A methionine near the start of the target's chain lay among the nonpolar side chains of the starting binder, at a site made of helices, loops and short stretches of strand. The target was a ketosteroid isomerase-related protein from Streptococcus, possibly just one domain of it, and the binder was a nanobody of 118 residues. Every structure and every effect on binding described here came from computational prediction, presumably a reasonable guide, and none was measured.

Target sequence: MGMIEMTVDYKELVAQSYQAMAEGRIADFKAYFADQLVWKEAEGFPYGGVYHGIDAVVDHVHSRLGSEWMDYQATPKAYFVSENQVVVHGQYSGTYKKTNKFFRADFAHFYRFDEAGKVVNFIQVVDSALVQAAMTL

Starting nanobody: QVQLVESGGGLVQAGGSLRLSCAASGSIGGRLIFGWYRQAPGKQRDFLAVILNEAYTRYADSVKGRFTISRDNAKNTAYLQMNSLKVEDTAVYYCAARRLRRPDDIYWGQGTQVTVSS

Predicted starting complex, target first:
Amino acid sequence: MGMIEMTVDYKELVAQSYQAMAEGRIADFKAYFADQLVWKEAEGFPYGGVYHGIDAVVDHVHSRLGSEWMDYQATPKAYFVSENQVVVHGQYSGTYKKTNKFFRADFAHFYRFDEAGKVVNFIQVVDSALVQAAMTL
Amino acid sequence: QVQLVESGGGLVQAGGSLRLSCAASGSIGGRLIFGWYRQAPGKQRDFLAVILNEAYTRYADSVKGRFTISRDNAKNTAYLQMNSLKVEDTAVYYCAARRLRRPDDIYWGQGTQVTVSS
């Protein structure tokens, strides 16, 4: 009984991070990530690349998703936990403002936590063809 | 081995507040998860709160909104701020700690008595 309450629920941490971003609570969202975070956005995604630190991610990815897309959402569907790693299967959706085209694409997010209980590595995998099609007239 | 020493217990009137401290020492190694439990006479030891970091805290429903767990990582110390105390909060309060990595056992303090008088 006592050991269960003293066990870190990595799924809960990841789920709460999605909730924080969905609700626009940016400072709360940033608190889940380590200072030395390495975040890999899929190369075929419009904001693809490797970012260091959560401020860079918010500035170059989330801010642009907010300004260039209408109703952009990341909807988690299933969580898979192994030790200090979490894999999330979910779905993106949104409408690109310049084309007014809607898309829906499955994603996988890979989280690894450090010794302080913060996300230190993140990898996004997504069907980039679907995202790029929405951005193309 | 990790040693835990609680402090801050005592006698307080109902409606009052107390702040408990739990200092960890010894071979800590990595990040500790801190928890607070209590045990009233003739009852089981009950979970109250747990903290890993600023983004991960959990509370028992019975104390949510009245108790706040916090920590000072530089001092390896956890705190329990207890507000709006009731007579039924009377118990021995125990600090618990567990390693984030390799969580074999929970380390326990010796306990500190909290008595809430009407």

Residues are numbered sequentially along each chain, without an antibody numbering scheme. All swaps were in the nanobody, and each variant was compared with the parent, the best design up to that point.

## Variant 1: an acid in CDR2

With N53D, predicted binding was much weaker. The parent's Asn53 hydrogen-bonded to the backbone of target Ala116 and Gly117 and lay against Lys118, whereas the variant could not be placed reliably on the target. Aspartate has nearly the same shape as asparagine but cannot donate hydrogen bonds through its side chain, which probably mattered here. The swap was discarded.

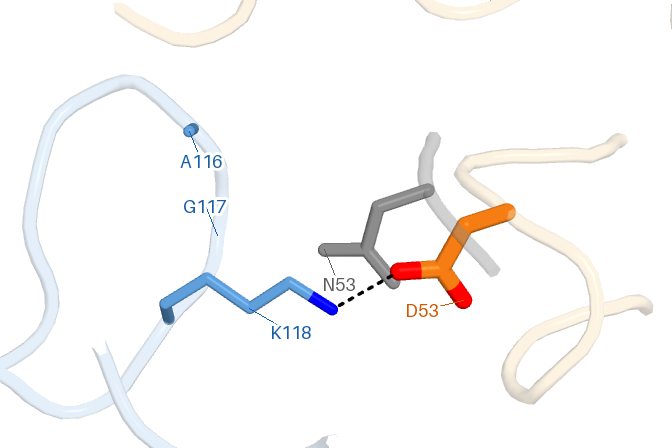
N53D beside target Ala116, Gly117 and Lys118, with the old side chain in gray, the new one in orange and target residues in blue. Throughout, dashed lines are the polar contacts of just the one model drawn; some don't hold up in repeat predictions, and the text doesn't count them.

## Variant 2: adjacent alanines in CDR3

The pair A96S and A97R was predicted to be very damaging. Ala96 had rested against the target's Met6, and Ala97 had only grazed it. The variant had no dependable binding mode. A hydroxyl or a bulky charged group may suit the methionine's surroundings poorly, but the two effects could not be separated.

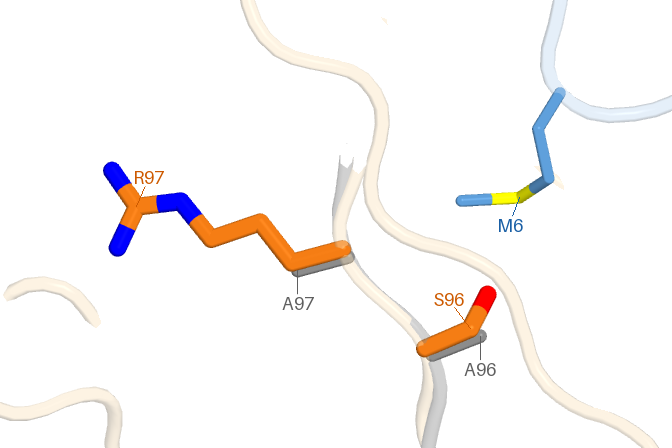
A96S and A97R near target Met6, with the variant laid onto the parent's pose.

## Variant 3: trimming position 50

V50A was predicted to be harmless, though it brought no gain. Valine and alanine alike only brushed target Glu5 and Met6, so this CDR2 side chain seemed to contribute little. The parent kept its valine.

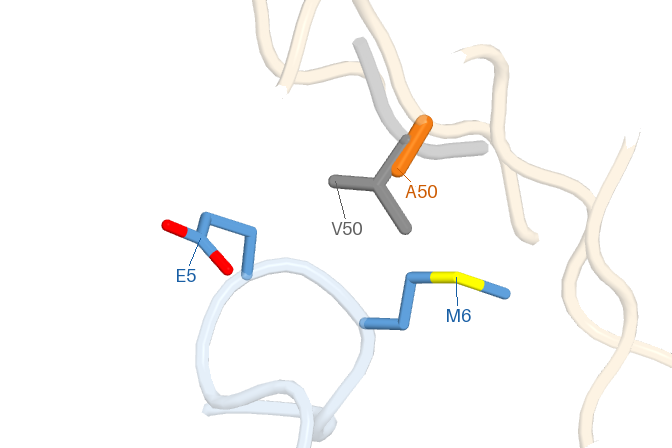
V50A near target Glu5 and Met6.

## Variant 4: a ring and a charge in CDR3

Combining A96Y with L100K made predicted binding far weaker. In the parent, Ala96 met target Met6, while Leu100 lay against Val8 and Glu115. No convincing complex emerged for the variant. Tyrosine may have crowded the methionine, or lysine may have been a poor neighbor for the nonpolar valine.

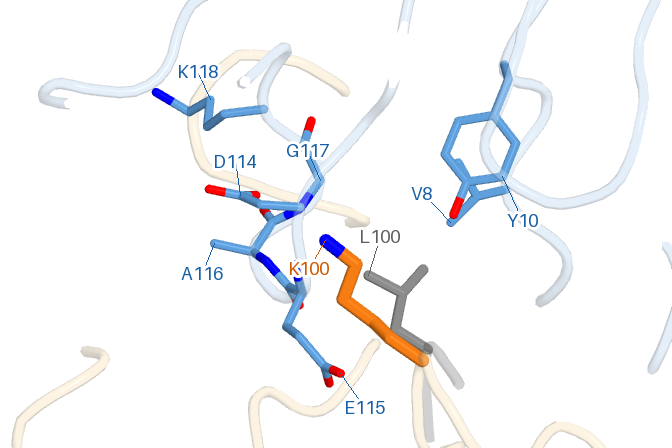
L100K near target Val8, Tyr10 and Glu115, with the variant laid onto the parent's pose.

## Variant 5: charges at positions 34 and 96

F34E together with A96K was predicted to be severely harmful. Phe34 in CDR1 had made only slight contact with target Met6, which Ala96 touched directly, and the variant's placement was uncertain. Charges near the methionine could have been costly, as could losing a phenylalanine that normally points into a nanobody's core.

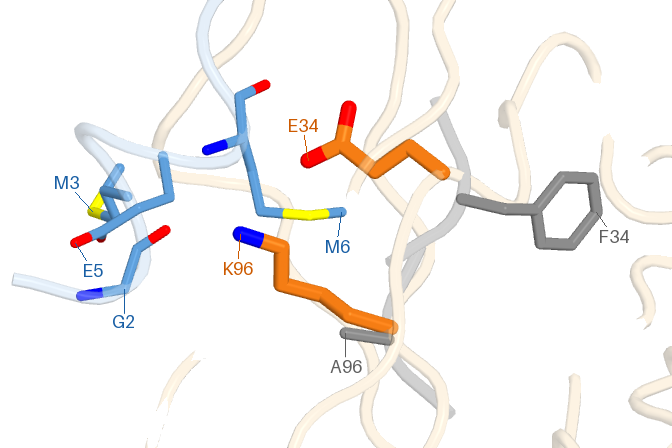
F34E and A96K near target Met3, Glu5 and Met6, with the variant laid onto the parent's pose.

## Variant 6: a shorter side chain at position 101

Predicted binding was weaker with R101V. Arg101 in CDR3 had both leaned on target Glu115 and formed a salt bridge with it. Valine kept the contact but could not pair with the charge. Either its neutrality or its shorter reach might explain the decline, and arginine stayed.

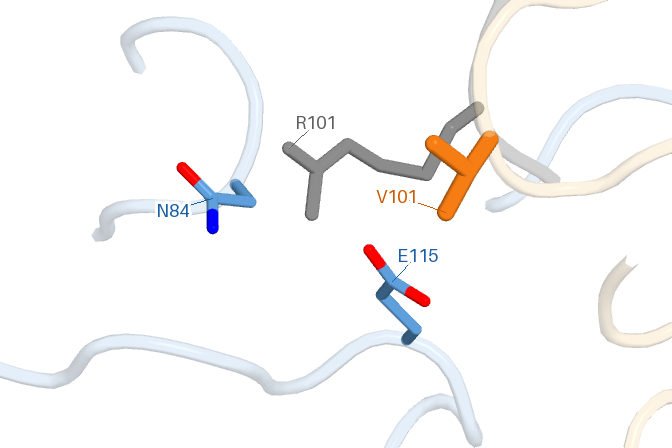
R101V beside target Asn84 and Glu115.

## Variant 7: nonpolar exchanges in CDR1 and CDR2

F34V with L52F was predicted to do substantial damage. Phe34 had been at the fringe of target Met6, and Leu52 had sat against Val8. The variant found no trustworthy position on the target. Both swaps preserved nonpolar character, so size or shape was the likelier problem, at either position.

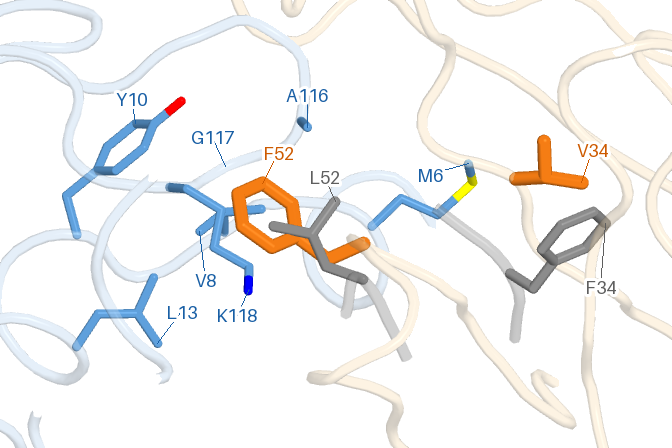
L52F and F34V with target Met6, Val8, Leu13 and Ala116.

## Variant 8: a longer acid in CDR3

D104E left predicted binding essentially unchanged. Neither acid made lasting contact with the target. Elsewhere, the nanobody's Arg58 gained a hydrogen bond to the backbone of target Thr7, with no evident benefit. The starting design remained the parent.

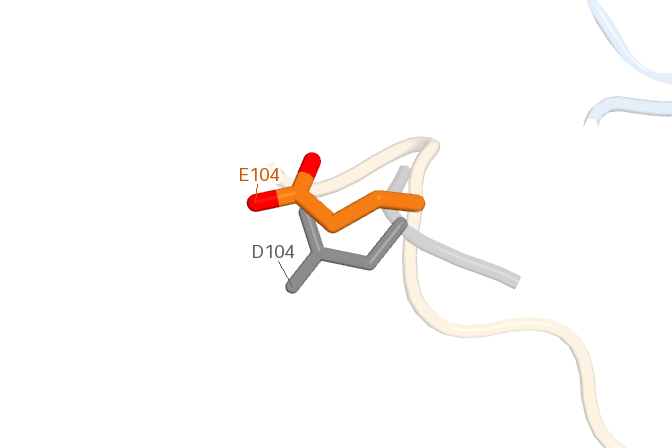
D104E, with no target residue close enough to be drawn.

## Variant 9: proline in CDR3

L100P was predicted to be advantageous. Leucine had pressed against target Val8 and Glu115, while proline only skimmed those residues and Tyr10. The nanobody's Arg31 gained contact with Glu115 and its Leu52 with Ala116, although Arg101 lost its salt bridge to Glu115.

Proline restricts the backbone, so it may have shaped CDR3 in a way that let neighboring loops settle closer. This variant became the parent.

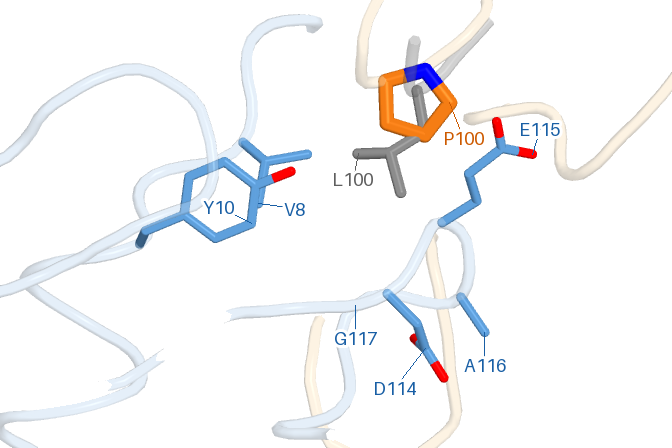
L100P beside target Val8, Tyr10 and Glu115.

## Variant 10: smaller residues at positions 56 and 100

Predicted binding became much weaker when Y56N was paired with P100G. Tyr56 in CDR2 had hydrogen-bonded to the backbone of target Thr7 and Asp9 and covered Val8, Asp9 and Leu13, while Pro100 made only light contacts. The variant could not be positioned with confidence. Losing the broad ring, loosening CDR3 with glycine, or both could have been responsible.

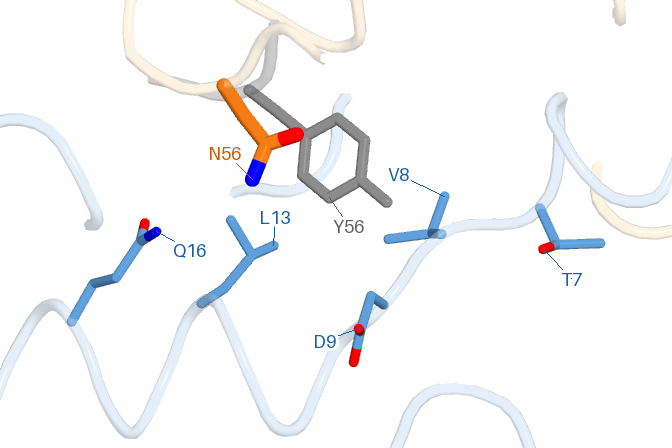
Y56N beside target Thr7, Val8, Asp9 and Leu13.

## Variant 11: a branched side chain at position 55

A55V gave stronger predicted binding. In the parent, Ala55 in CDR2 contacted target Tyr32, and valine reached Ala31 as well. Its extra methyl groups probably filled space against this helical patch without burying anything polar. The swap was carried forward alongside L100P.

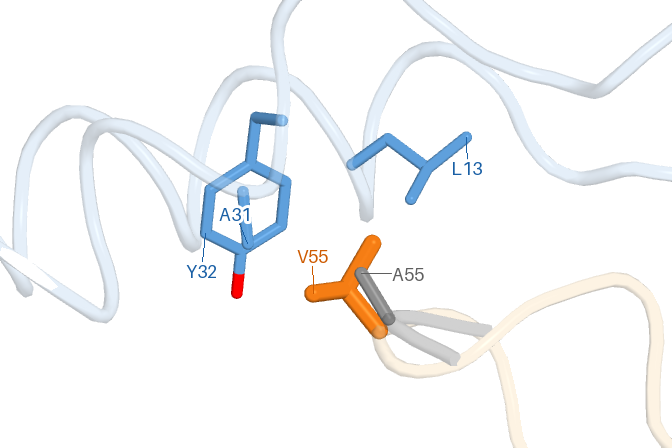
A55V near target Leu13, Ala31 and Tyr32.

## Variant 12: an isomer at position 52

L52I was predicted to be highly damaging. Leucine had touched target Val8, Ala116 and Gly117, but isoleucine met Leu13 instead. The nanobody's Asn53 lost its hydrogen bonds to the Ala116 and Gly117 backbone, Ile33 left target Met6, and Arg31 came near the like charge of target Lys118. New contacts from Arg45 to target Met1 and from Val50 to Met6 did not compensate.

Isoleucine branches closer to the backbone than leucine, and that difference seemed enough to shift the whole interface. Leucine was retained.

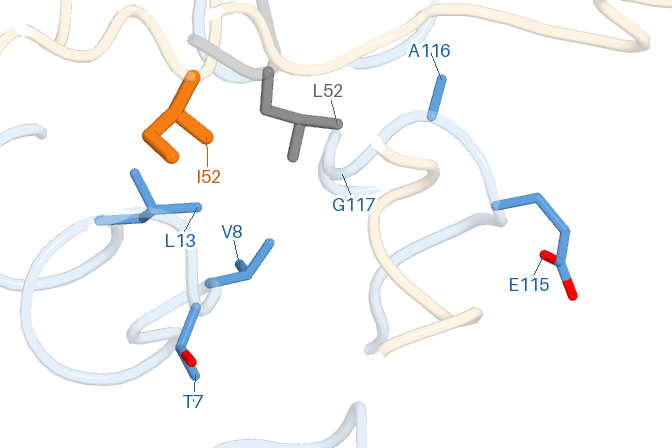
L52I among target Val8, Leu13, Ala116 and Gly117.

## Variant 13: replacing two arginines

R58K and R101F were jointly predicted to be helpful. Arg58 in CDR2 had formed a salt bridge with target Glu12, and lysine paired with both Glu12 and Asp9. Arg101, by then without its salt bridge, had lain against target Asn84 and Glu115; phenylalanine extended that contact to Asp114.

Better charge pairing or the broad ring could explain the gain, and both swaps entered the parent. Position 101 evidently did not require a positive charge, so the earlier valine may simply have been too small.

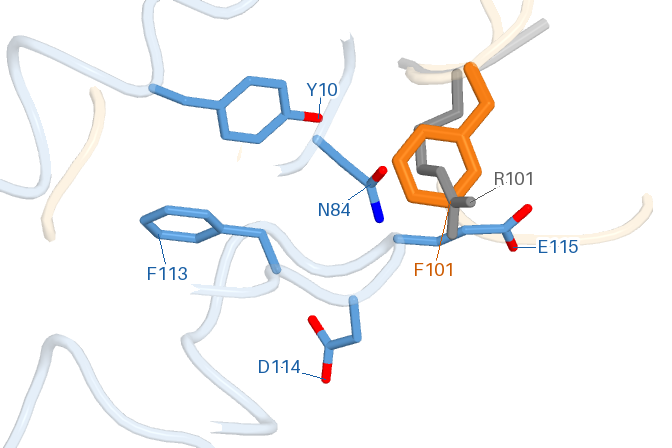
R101F beside target Asn84, Asp114 and Glu115.

## Variant 14: positions 31 and 57

Predicted binding grew stronger with R31P plus T57I. Proline in CDR1 kept the contacts that arginine had made with target Glu115 and Ala116, and neither residue at CDR2 position 57 engaged the target steadily. The new contacts were in CDR3, where Arg99 met Glu115 in a salt bridge and Pro100 settled against target Val8.

The benefit may therefore have been indirect, through loop arrangement, and could not be assigned to either swap. Both were kept.

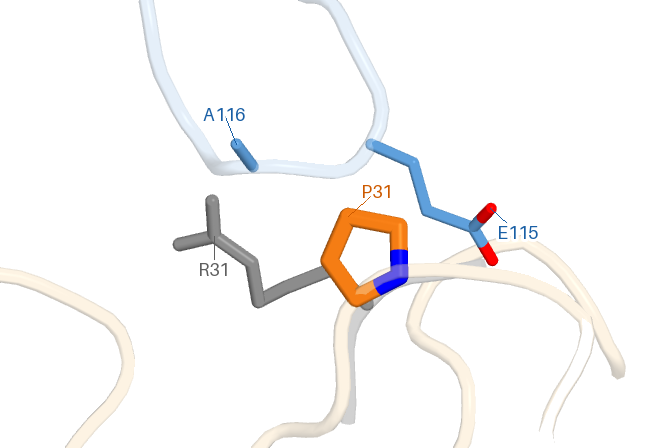
R31P beside target Glu115 and Ala116.

## Variant 15: aromatic rings in CDR1 and CDR3

I33F with I106Y was predicted to be tolerated, without improvement. Phe33 kept isoleucine's contact with target Met6 and added Thr7 and Val8, while Tyr106 kept Met3 but gave up Met6. The nanobody's Val50 gained contact with Glu5 and its Ala96 with Met3, but framework Tyr37 lost Met6. Gains and losses appeared to cancel, and the parent stood.

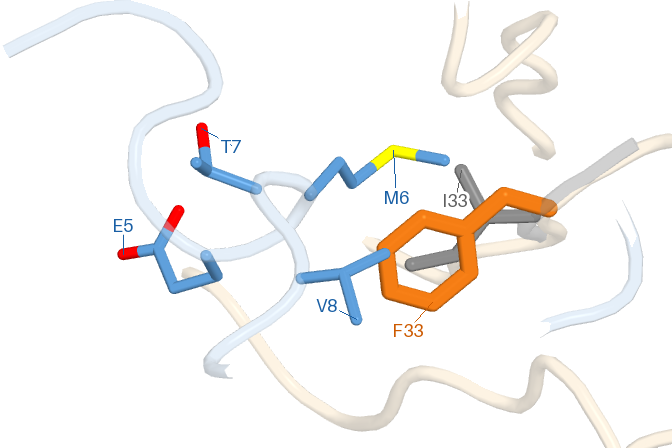
I33F beside target Met6, Thr7 and Val8.

## Variant 16: a hydroxyl at position 101

F101Y weakened predicted binding. Phenylalanine had lain against target Asn84, Asp114 and Glu115, with its own backbone hydrogen-bonded to Glu115. Tyrosine touched the same residues and formed hydrogen bonds with Asn84 and the backbone of Phe113, Asp114 and Glu115.

However, the nanobody's Arg99 lost its close packing with Glu115, and Pro100 drew away from target Val8. Accommodating the hydroxyl may have displaced CDR3 at a cost that the new bonds did not repay. Phenylalanine stayed.

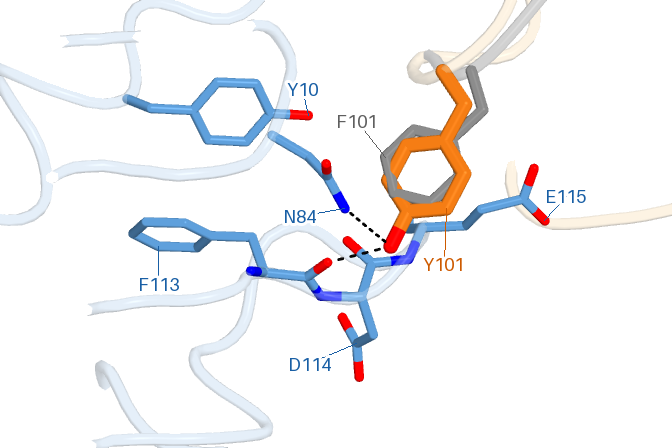
F101Y beside target Asn84, Phe113, Asp114 and Glu115.

## Variant 17: an aliphatic residue at position 56

Y56I was predicted to be harmful. Isoleucine still touched target Val8 and Leu13 and reached Gly117, but lacked tyrosine's hydrogen bonds to the Thr7 and Asp9 backbone. The nanobody's Leu52 lost Val8, and its Asn53 and Tyr37 lost their bonds to the backbone of Gly117 and Gly2, respectively. Tyr37 did gain contact with target Met3, and Val50 with Met6.

Tyrosine's combination of a ring and hydrogen bonding probably helped hold CDR2 in place, and it was retained.

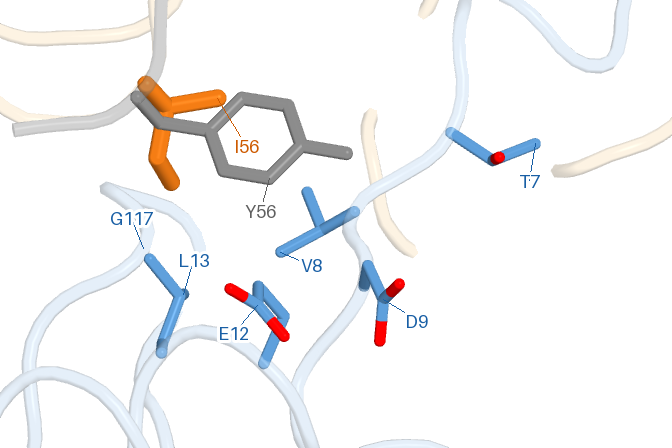
Y56I beside target Thr7, Val8, Asp9 and Leu13.

## Variant 18: nonpolar chains at positions 31 and 53

P31M combined with N53L made predicted binding far weaker. Pro31 had rested on target Glu115 and Ala116, and Asn53 had bonded to the backbone of Ala116 and Gly117. The variant had no reliable docked arrangement. Leucine, like aspartate, lacks a side-chain donor, which offered a consistent explanation, though the methionine may also have contributed.

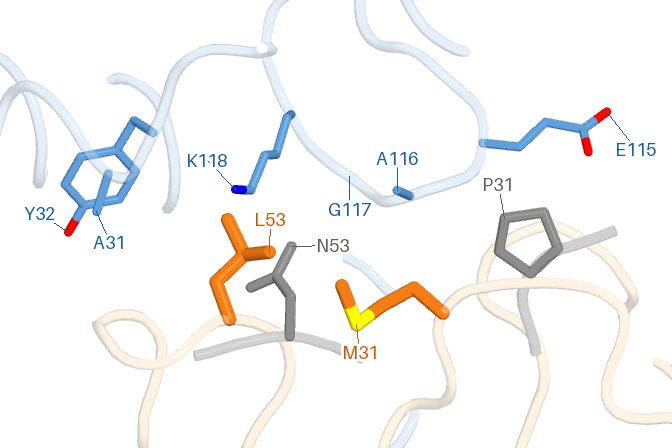
N53L and P31M near target Glu115, Ala116, Gly117 and Lys118.

## The resulting design

The best design was variant 14, carrying R31P, A55V, T57I, R58K, L100P and R101F. Its predicted binding was much stronger than that of the starting nanobody, and its interface was modelled with confidence.

Final nanobody: QVQLVESGGGLVQAGGSLRLSCAASGSIGGPLIFGWYRQAPGKQRDFLAVILNEVYIKYADSVKGRFTISRDNAKNTAYLQMNSLKVEDTAVYYCAARRPFRPDDIYWGQGTQVTVSS

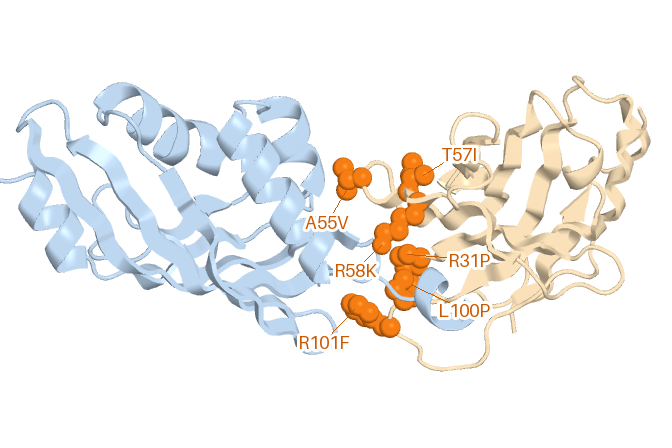
The whole final complex, with the target in pale blue, the nanobody in pale orange and side chains that differ from the start as orange spheres.

## What the predictions favored

Around target Met6, the predictions favored a largely nonpolar cradle formed by the nanobody's Ile33, Tyr37, Ala96, Arg98 and Ile106, with Phe47 against neighboring Glu5. Larger rings at positions 33 and 106 together added nothing. Every variant that put a polar, bulky or charged residue at position 96, or replaced Phe34, fared badly, although each carried a second swap.

In CDR2, they favored leucine's particular shape at 52, an amide at 53 for the target's Ala116 and Gly117 backbone, a small branched nonpolar residue at 55 for Ala31 and Tyr32, and tyrosine at 56 for the stretch from Thr7 to Asp9. Salt bridges joined the nanobody's Glu54 to target Lys118 and its Lys58 to Glu12.

Near target Glu115, they favored proline at 100 and a design that combined Pro31, the charge of Arg99 and a plain aromatic ring at 101, though Pro31 and Phe101 each arrived with a partner swap. The changes to avoid were isoleucine at 52 or 56, loss of the amide at 53, and valine or tyrosine at 101, all of which accompanied weaker predicted binding.